Client: The target is an HK97 gp10 family phage protein from Microbacteriaceae: MLNERGLIAEQEALTRVAKELHGLLGPGDERAEYLGTVLAPVTSERVRAANPNGKYKMSDGQFNALPFTETLRDAVRDLRSATYREGAGTWFSAKVSVTAQGAVSAEYNYDDEPEWDAPVDAVAYLTDLEQFPRDEANQPEWLKAKLAEGRAARRS

The starting nanobody, numbered sequentially along its chain: EVQLLESGGGEVQPGGSLRLSCAASGFTISDDSMSWYRQAPGKQREWVSYISYNGNTNYAESVKGRFTISRDNAKNTLYLQMSSLRAEDTAVYYCAKFEFVPLGRGELQPDDVWGQGTLVTVKP

Modelled complex:
């Protein structure tokens, strides 16, 4: 449930992330992007700039790498907390984009199994849900399986 | 209250130089991204340059190599050094404090705070 105070808090947290990302833009950069998969004990996060002269050519454009700064990390963690919905949890992965002109778009993944660069211990999901609880009715089947796997691993 | 006051505009010959100043009050200029915009008669306001709170700068293609954005944190003042001025640079120049406003969940748009502007006229 999102009321006016919760919406304001979420918007303020997104604003801080957007200011951090926009501040990283350099010459010729058209857009900054944060891409991250986050659980309480383990993360996979990167920052990039869309740039027509970018060093890395991808299927969706050309990019330069940007630093994932300490202040951006802190802003993203605050955003993850601010986007927590009681009983429904918080997102497992997110993409936040900021154009040089200041247009901001955020995409949050609450329900799909996130993709990781390297294997992640199922206990990490259990630890994350201790911090960001989610009612069983709001747990997708892949998440229930991860939680059961994590509980079994802790007992052994 | 946030206020921005531009100064330093005037008439200049083609190829000449001017330095614009933007005195800021109500906030610390180094805490925010700042921009210059300009508006020529009968045209839409266009972005010229920004300096991020981290000191990163960027410029519109039409002014690259001719204009330099900078700030003096001790004076709480933003500058635009303009050189090699051309007739098409004639405009009212505005400084702006970068701000966001919500459009919806997960979406923001810029809603900068603006000064009153200073006129730059480059003679034909």
């Amino acid at each position: 449930m999102l009321n006016e105070r919760g919406l304001i808090a979420e918007q303020e947290a997104l604003t801080r992330v957007a200011k951090e990302l926009h501040g990283l833009l350099g010459p010729g950069d058209e857009r900054a992007e944060y891409l991250g998969t986050v659980l309480a004990p383990v993360t996979s996060e990167r920052v990039r700039a869309a740039n027509p002269n970018g060093k890395y050519k991808m299927s969706d454009g050309q990019f330069n790498a940007l630093p994932f700064t300490e202040t951006l990390r802190d802003a993203v963690r605050d955003l993850r907390s601010a986007t927590y919905r009681e009983g429904a949890g918080t997102w497992f992965s997110a993409k936040v984009s900021v154009t040089a002109q200041g247009a901001v778009s955020a995409e949050y993944n609450y329900d799909d199994e996130p993709e990781w660069d390297a294997p992640v211990d199922a206990v990490a999901y259990l630890t994350d849900l201790e911090q960001f609880p989610r009612d069983e009715a709001n747990q997708p089947e892949w998440l229930k399986a991860k939680l059961a796997e994590g509980r079994a691993a802790r007992r052994s | 209250e946030v206020q921005l006051l531009e100064s330093g505009g005037g008439e200049v010959q083609p190829g000449g130089s001017l330095r614009l100043s933007c005195a800021a009050s109500g906030f610390t200029i180094s805490d925010d991204s700042m921009s210059w915009y300009r508006q020529a008669p009968g045209k839409q306001r266009e972005w010229v340059s920004y300096i991020s709170y981290n000191g990163n700068t960027n410029y519109a293609e039409s002014v690259k190599g001719r204009f330099t954005i900078s700030r003096d944190n001790a004076k709480n003042t933003l500058y635009l050094q303009m050189s090699s001025l051309r007739a098409e640079d004639t405009a009212v120049y505005y400084c702006a404090k970068f701000e966001f406003v919500p459009l919806g969940r997960g979406e923001l748009q810029p809603d900068d705070v603006w000064g009153q502007g200073t006129l730059v006229t480059v003679k034909p």

Consultant: Every structure and binding effect discussed here is computed, not measured.

Client: The first mutant is Tyr50Leu/Asn56His/Thr57Asn/Leu108Ile. In the binder's CDR2, Tyr50 rests against target His22 and Leu25, Asn56 hydrogen-bonds to the target backbone from Gly23 to Leu25, and Thr57 grazes target Gly26 and Pro27. In CDR3, Leu108 contacts target Leu14, Thr15 and Val104. My colleague expects poorer binding. Do you?

Consultant: Yes, it is predicted to be weaker. No reliable bound structure emerges, so the cause is unclear. The starting design remains our template.

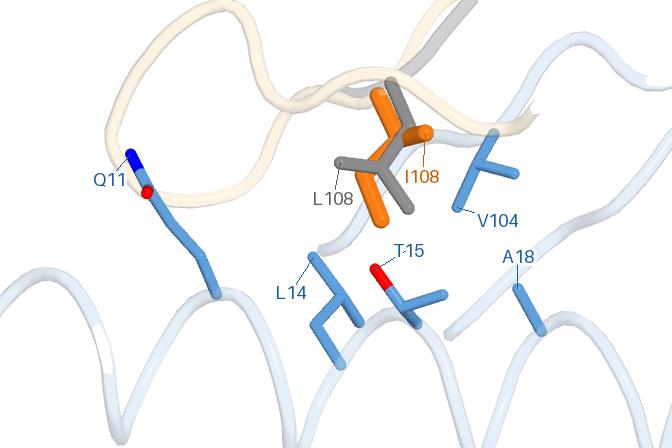
Leu108Ile near target Leu14, Thr15 and Val104, with the old side chain gray, the new one orange and target residues blue. Each close-up shows one of several predicted models, with close polar atoms joined by dashes; only those that persist from model to model count as bonds in the text.

Client: Any penalty from Glu107Asp/Pro110Ser in CDR3? Glu107 brushes target Leu14 and Val104, and Pro110 lies against target Gly102.

Consultant: Yes, a predicted penalty, with no dependable placement on the target. Proline's rigidity may help shape the loop, but either change could be responsible.

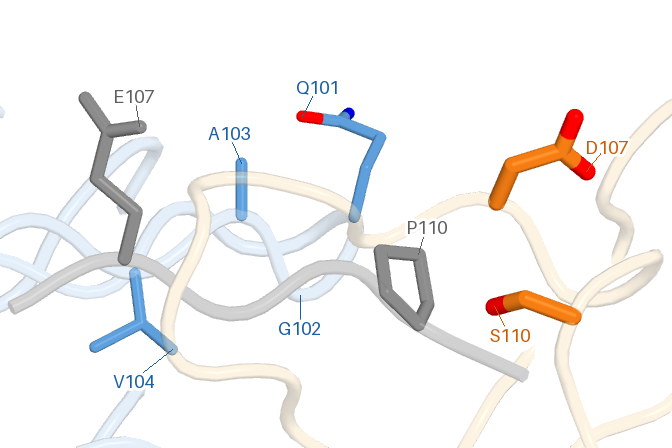
Glu107Asp/Pro110Ser laid onto the template's pose, beside target Gln101 to Val104.

Client: Suppose we introduce Tyr53Thr/Pro102Tyr. In CDR2, Tyr53 hydrogen-bonds to target Glu20, and in CDR3, Pro102 contacts target Gln11. What happens?

Consultant: Predicted binding improves, and this becomes the template. Thr53 has no lasting contact, but Tyr102 lies along target Leu7, Glu10 and Gln11, hydrogen-bonding to Glu10. Its longer reach may outweigh the lost Glu20 contact, though the changes aren't separated.

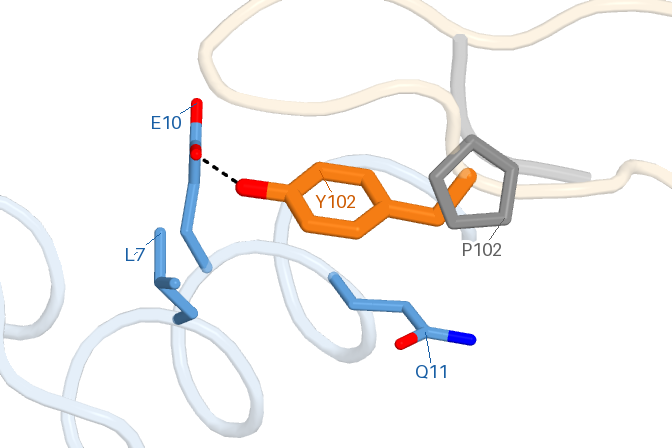
Pro102Tyr with target Leu7, Glu10 and Gln11.

Client: Gain, loss or no change from Thr53His/Asn54Leu/Gly104Ser? Asn54 skims target Gly23 and Leu24, while Thr53 and CDR3's Gly104 lack stable contacts.

Consultant: A predicted gain, carried forward. His53 restores a hydrogen bond to target Glu20, and Leu54 sets a nonpolar side chain against target Gly23 and Leu24. Either could help. Ser104 stays free, and binder Tyr102 loses target Glu10.

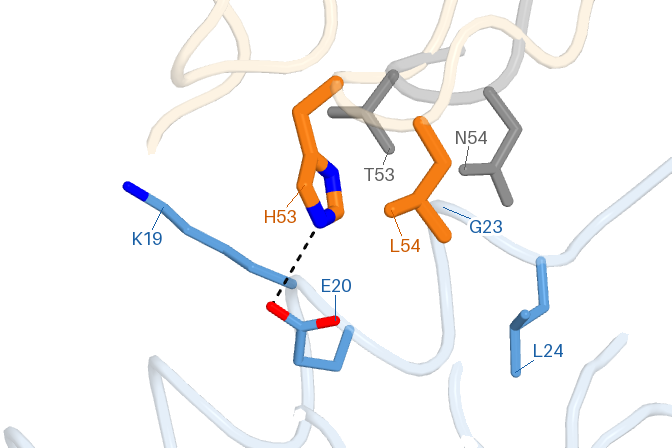
Thr53His/Asn54Leu with target Lys19, Glu20, Gly23 and Leu24.

Client: My colleague thinks Asn58His/Phe100Gly has weaker predicted binding. Asn58 hydrogen-bonds to target Gly26's backbone, and CDR3's Phe100 covers target Ala18, Lys19, Gly102 and Val104. Your opinion?

Consultant: The prediction agrees: far weaker, with no credible complex. Removing a ring that bridges the target's helix and strand is a plausible cause, although His58 may contribute.

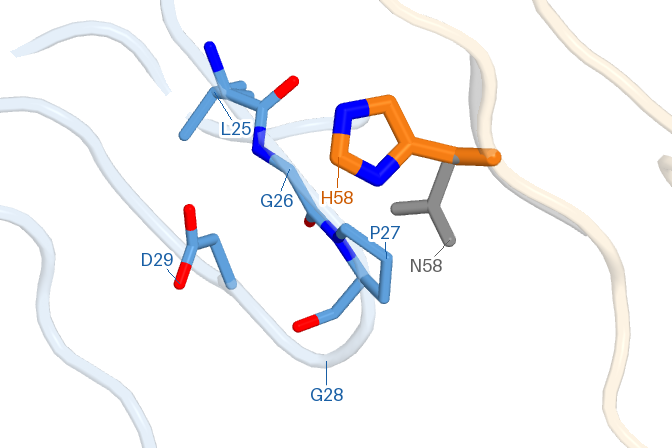
Asn58His laid onto the template's pose, near target Leu25 to Asp29.

Client: Any penalty from His53Glu/Leu108Ile? His53 bonds to target Glu20, and Leu108 still meets target Leu14, Thr15 and Val104.

Consultant: A large predicted one, and the binder's placement is uncertain. Glu53 could repel target Glu20, and isoleucine, branching nearer the backbone, may fit poorly.

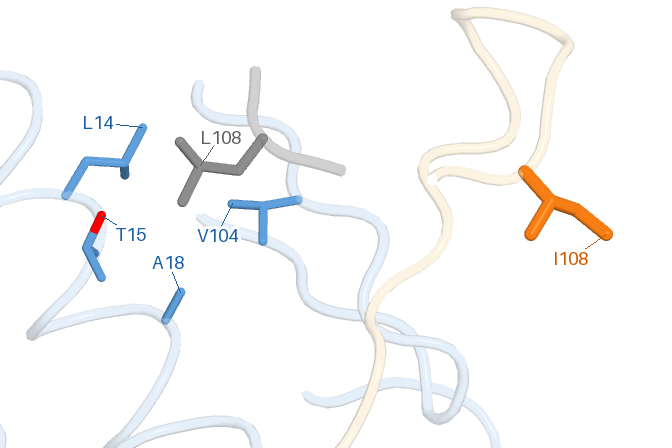
Leu108Ile laid onto the template's pose, by target Leu14, Thr15 and Val104.

Client: What would Ile29Val/Leu108Gln do? Ile29 in CDR1 has no regular contact, while Leu108 has that packing plus a backbone hydrogen bond to target Val104.

Consultant: Predicted binding hardly changes, so the template stays. Gln108 disengages, but the binder shifts, bringing Asp31 and His53 to target Lys19, and Phe98 to target Gln101. These contacts may compensate.

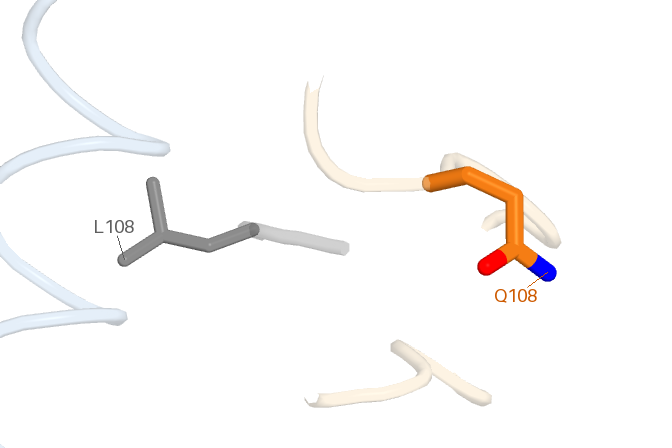
Leu108Gln, with the old binder laid onto the new pose and no target residue close enough to draw.

Client: Gain, loss or no change from Pro110Tyr alone, replacing the proline against target Gly102?

Consultant: A large predicted loss, without a trustworthy bound structure. Tyrosine may be too bulky, but the earlier serine mutant also suffers, suggesting that proline's backbone constraint matters.

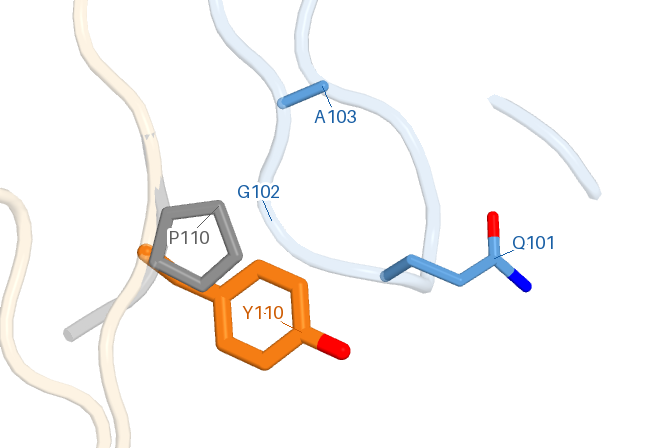
Pro110Tyr with target Gln101, Gly102 and Ala103.

Client: Is Gly106Ile/Glu107Leu predicted to be weaker, as my colleague suspects? Gly106 shares a backbone hydrogen bond with target Ala106, and Glu107 grazes target Leu14 and Val104.

Consultant: No, predicted binding is comparable, and the template stands. Ile106 loses that bond, and Leu107 just reaches target Gln11. The binder again shifts to gain contacts with target Lys19 and Gln101, perhaps balancing the losses.

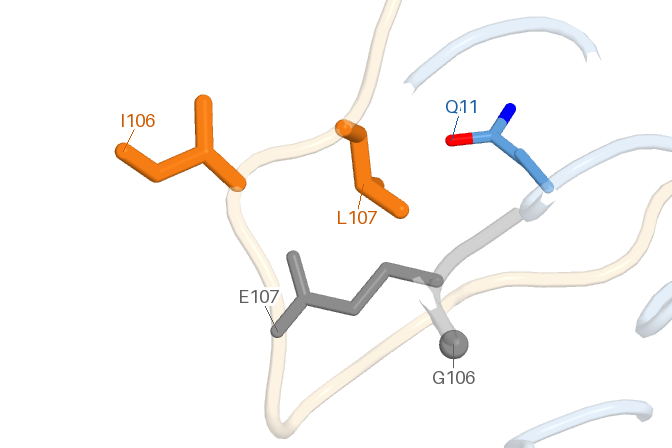
Gly106Ile/Glu107Leu near target Gln11, with the old binder laid onto the new pose.

Client: Any penalty from that pair within Ser33Thr/Ser52Thr/Gly106Ile/Glu107Leu? CDR1's Ser33 brushes target His22, and CDR2's Ser52 hydrogen-bonds to target Gly23's backbone.

Consultant: None; it's a predicted bonus, and all four are kept. The binder shifts, placing Ile106 on target Gln11 and Leu107 on target Leu7, while Asp32 loses its salt bridge to target Lys19. Since the pair alone is modelled as neutral, one or both threonines seem to matter, though their unchanged contacts don't explain why.

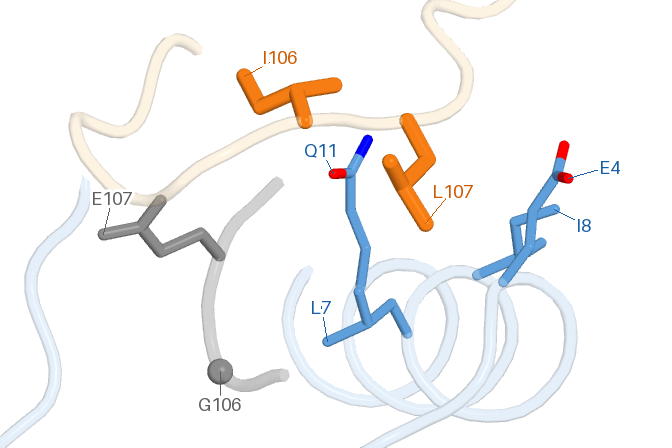
Gly106Ile/Glu107Leu near target Leu7 and Gln11, with the old binder laid onto the new pose.

Client: Suppose we make Thr52Tyr/Asn56Met/Leu108Lys. Thr52 and Asn56 bond to target Gly23's backbone, and Leu108 now contacts target Ile8 and Gln11. What follows?

Consultant: Binding is expected to weaken sharply, and no clear pose emerges. Tyrosine may crowd target Gly23, and methionine cannot donate asparagine's hydrogen bond, but Lys108 could share the blame.

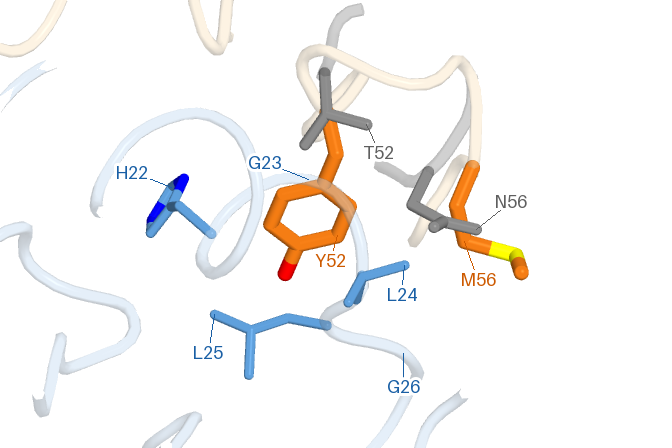
Thr52Tyr/Asn56Met with target His22 to Gly26.

Client: Gain, loss or no change from Thr33Tyr/Phe100Trp/Val101Arg? Thr33 skims target His22, Phe100 nestles between the target's helix and strands, and Val101 makes backbone bonds with target Gly102 and Val104.

Consultant: A large computed loss. Tyr33 gains hydrogen bonds around target His22, but the binder shifts: Trp100 misses target Ala18, Val98 and Val104, Arg101 loses the backbone pairing, and Phe98 lifts away. The new bonds apparently cannot replace that fit.

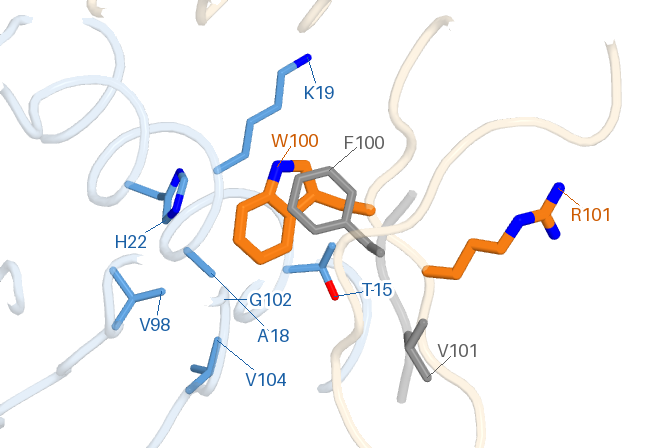
Phe100Trp/Val101Arg near target Lys19, His22, Gly102 and Val104, with the old binder laid onto the new pose.

Client: My colleague expects His53Arg/Phe98Ser/Phe100Thr to bind less well. His53 contacts target Lys19 and Glu20, Phe98 covers target His22, Gln101 and Gly102, and Phe100 fills the adjoining patch. Do you agree?

Consultant: Yes, modelled binding is far weaker, with no convincing complex. Small polar side chains probably cannot cover what the rings do, though Arg53's part is unknown.

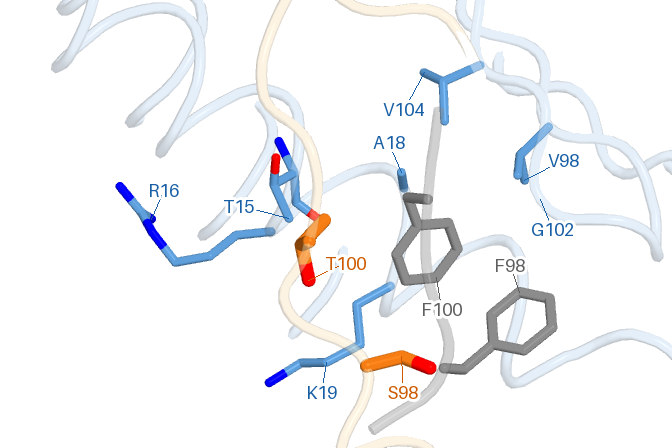
Phe98Ser/Phe100Thr laid onto the template's pose, near target Ala18, Lys19, Gly102 and Val104.

Client: Any penalty from Arg105Gly? This CDR3 arginine only grazes target Gln11.

Consultant: None; it's a large predicted bonus, giving a new template. Gly105 makes no stable contact, but Asp32 regains its salt bridge to target Lys19, Val101 meets target Ala103, and Leu108 returns to target Leu14. Tyr102 leaves target Gln11, Thr15 and Val104. Added flexibility, or removal of a bulky charge, may let the loop settle better.

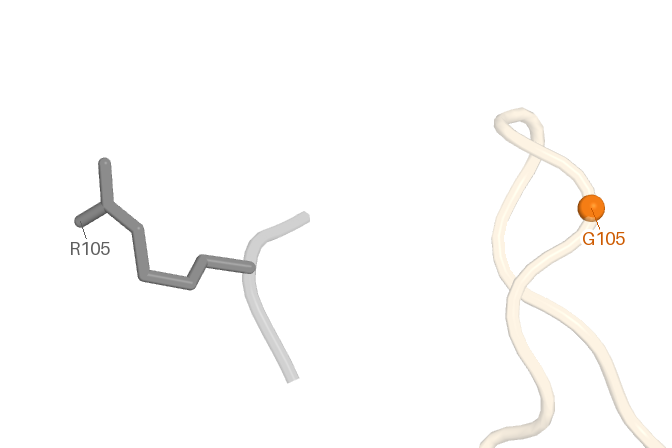
Arg105Gly, with the old binder laid onto the new pose and no target residue close enough to draw.

Client: And if Leu107His were introduced? Leu107 now has no consistent target contact.

Consultant: Predicted binding weakens. His107 brushes target Gln11, and Tyr102 returns to the helix, while Val101 loses target Ala103 and Leu108 loses target Leu14 and Val104. The cost seems to come from rearranging the loop.

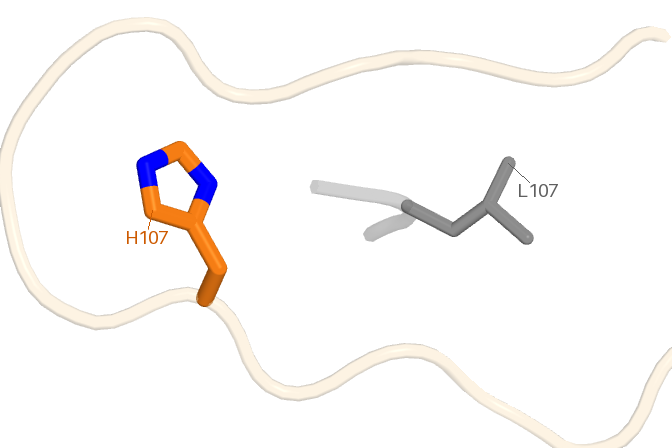
Leu107His, with the old binder laid onto the new pose and no target residue close enough to draw.

Client: Gain, loss or no change from Tyr50Ala/Leu107Val? Tyr50 rests on target His22, and Leu107 is free.

Consultant: A large predicted loss. Ala50 scarcely reaches target His22, Val107 grazes target Gln11, and CDR3 rearranges similarly. Losing the ring may matter, but so may the valine.

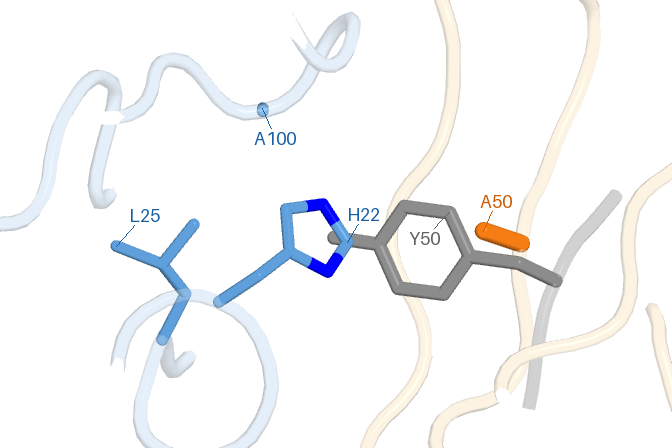
Tyr50Ala with target His22, Leu25 and Ala100.

Client: Is Tyr50Ile alone, replacing that ring on target His22, also expected to be weaker, as my colleague believes?

Consultant: Yes, predicted to be far weaker. Ile50 hardly touches target His22, and binder Val101 and Leu108 lose packing. Hydrophobicity alone seems insufficient; the histidine probably suits a flat ring with longer reach.

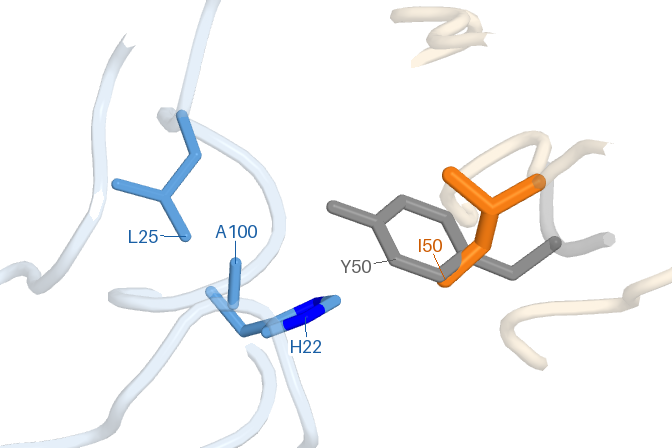
Tyr50Ile with target His22, Leu25 and Ala100.

Client: Which design is best overall?

Consultant: The template carrying Ser33Thr/Ser52Thr/Tyr53His/Asn54Leu/Pro102Tyr/Gly104Ser/Arg105Gly/Gly106Ile/Glu107Leu. It has a confidently modelled interface and is predicted to bind far better than the start: EVQLLESGGGEVQPGGSLRLSCAASGFTISDDTMSWYRQAPGKQREWVSYITHLGNTNYAESVKGRFTISRDNAKNTLYLQMSSLRAEDTAVYYCAKFEFVYLSGILLQPDDVWGQGTLVTVKP

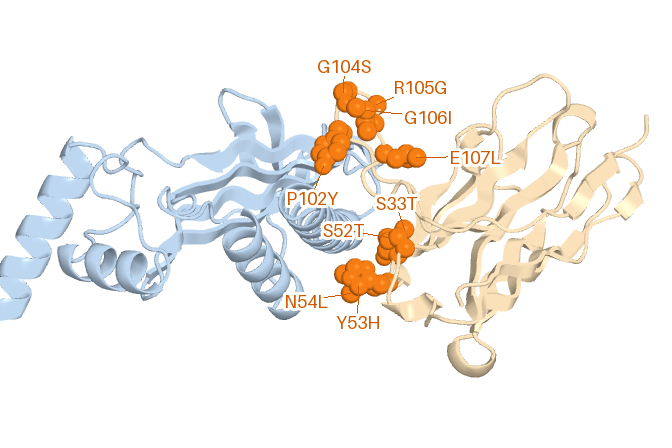
The final complex, with the target pale blue, the binder pale orange and side chains that differ from the start as orange spheres.

Client: What does this target want from a binder?

Consultant: The predictions favor aromatic rings at binder Tyr50, Phe98 and Phe100 around target His22, with Tyr50 the only one changed alone. Beside them, binder Val101 and Leu103 pair with the target strand's backbone at Val104. Leu108 adds nonpolar packing, though an earlier template tolerates glutamine there.

Along the target helix, they favor acidic Asp32 facing target Lys19, a hydrogen-bonding His53 facing target Glu20, and nonpolar Leu54 with compact Thr52 and Asn56 around target Gly23. Within CDR3, they favor Gly105, Leu107 and Pro110, probably for loop shape.

They disfavor removing the rings, or putting arginine at 105, histidine at 107 or tyrosine at 110. Less certainly, since those changes come in combinations, they disfavor an acid at 53 and extra bulk at 52, 100 or 101.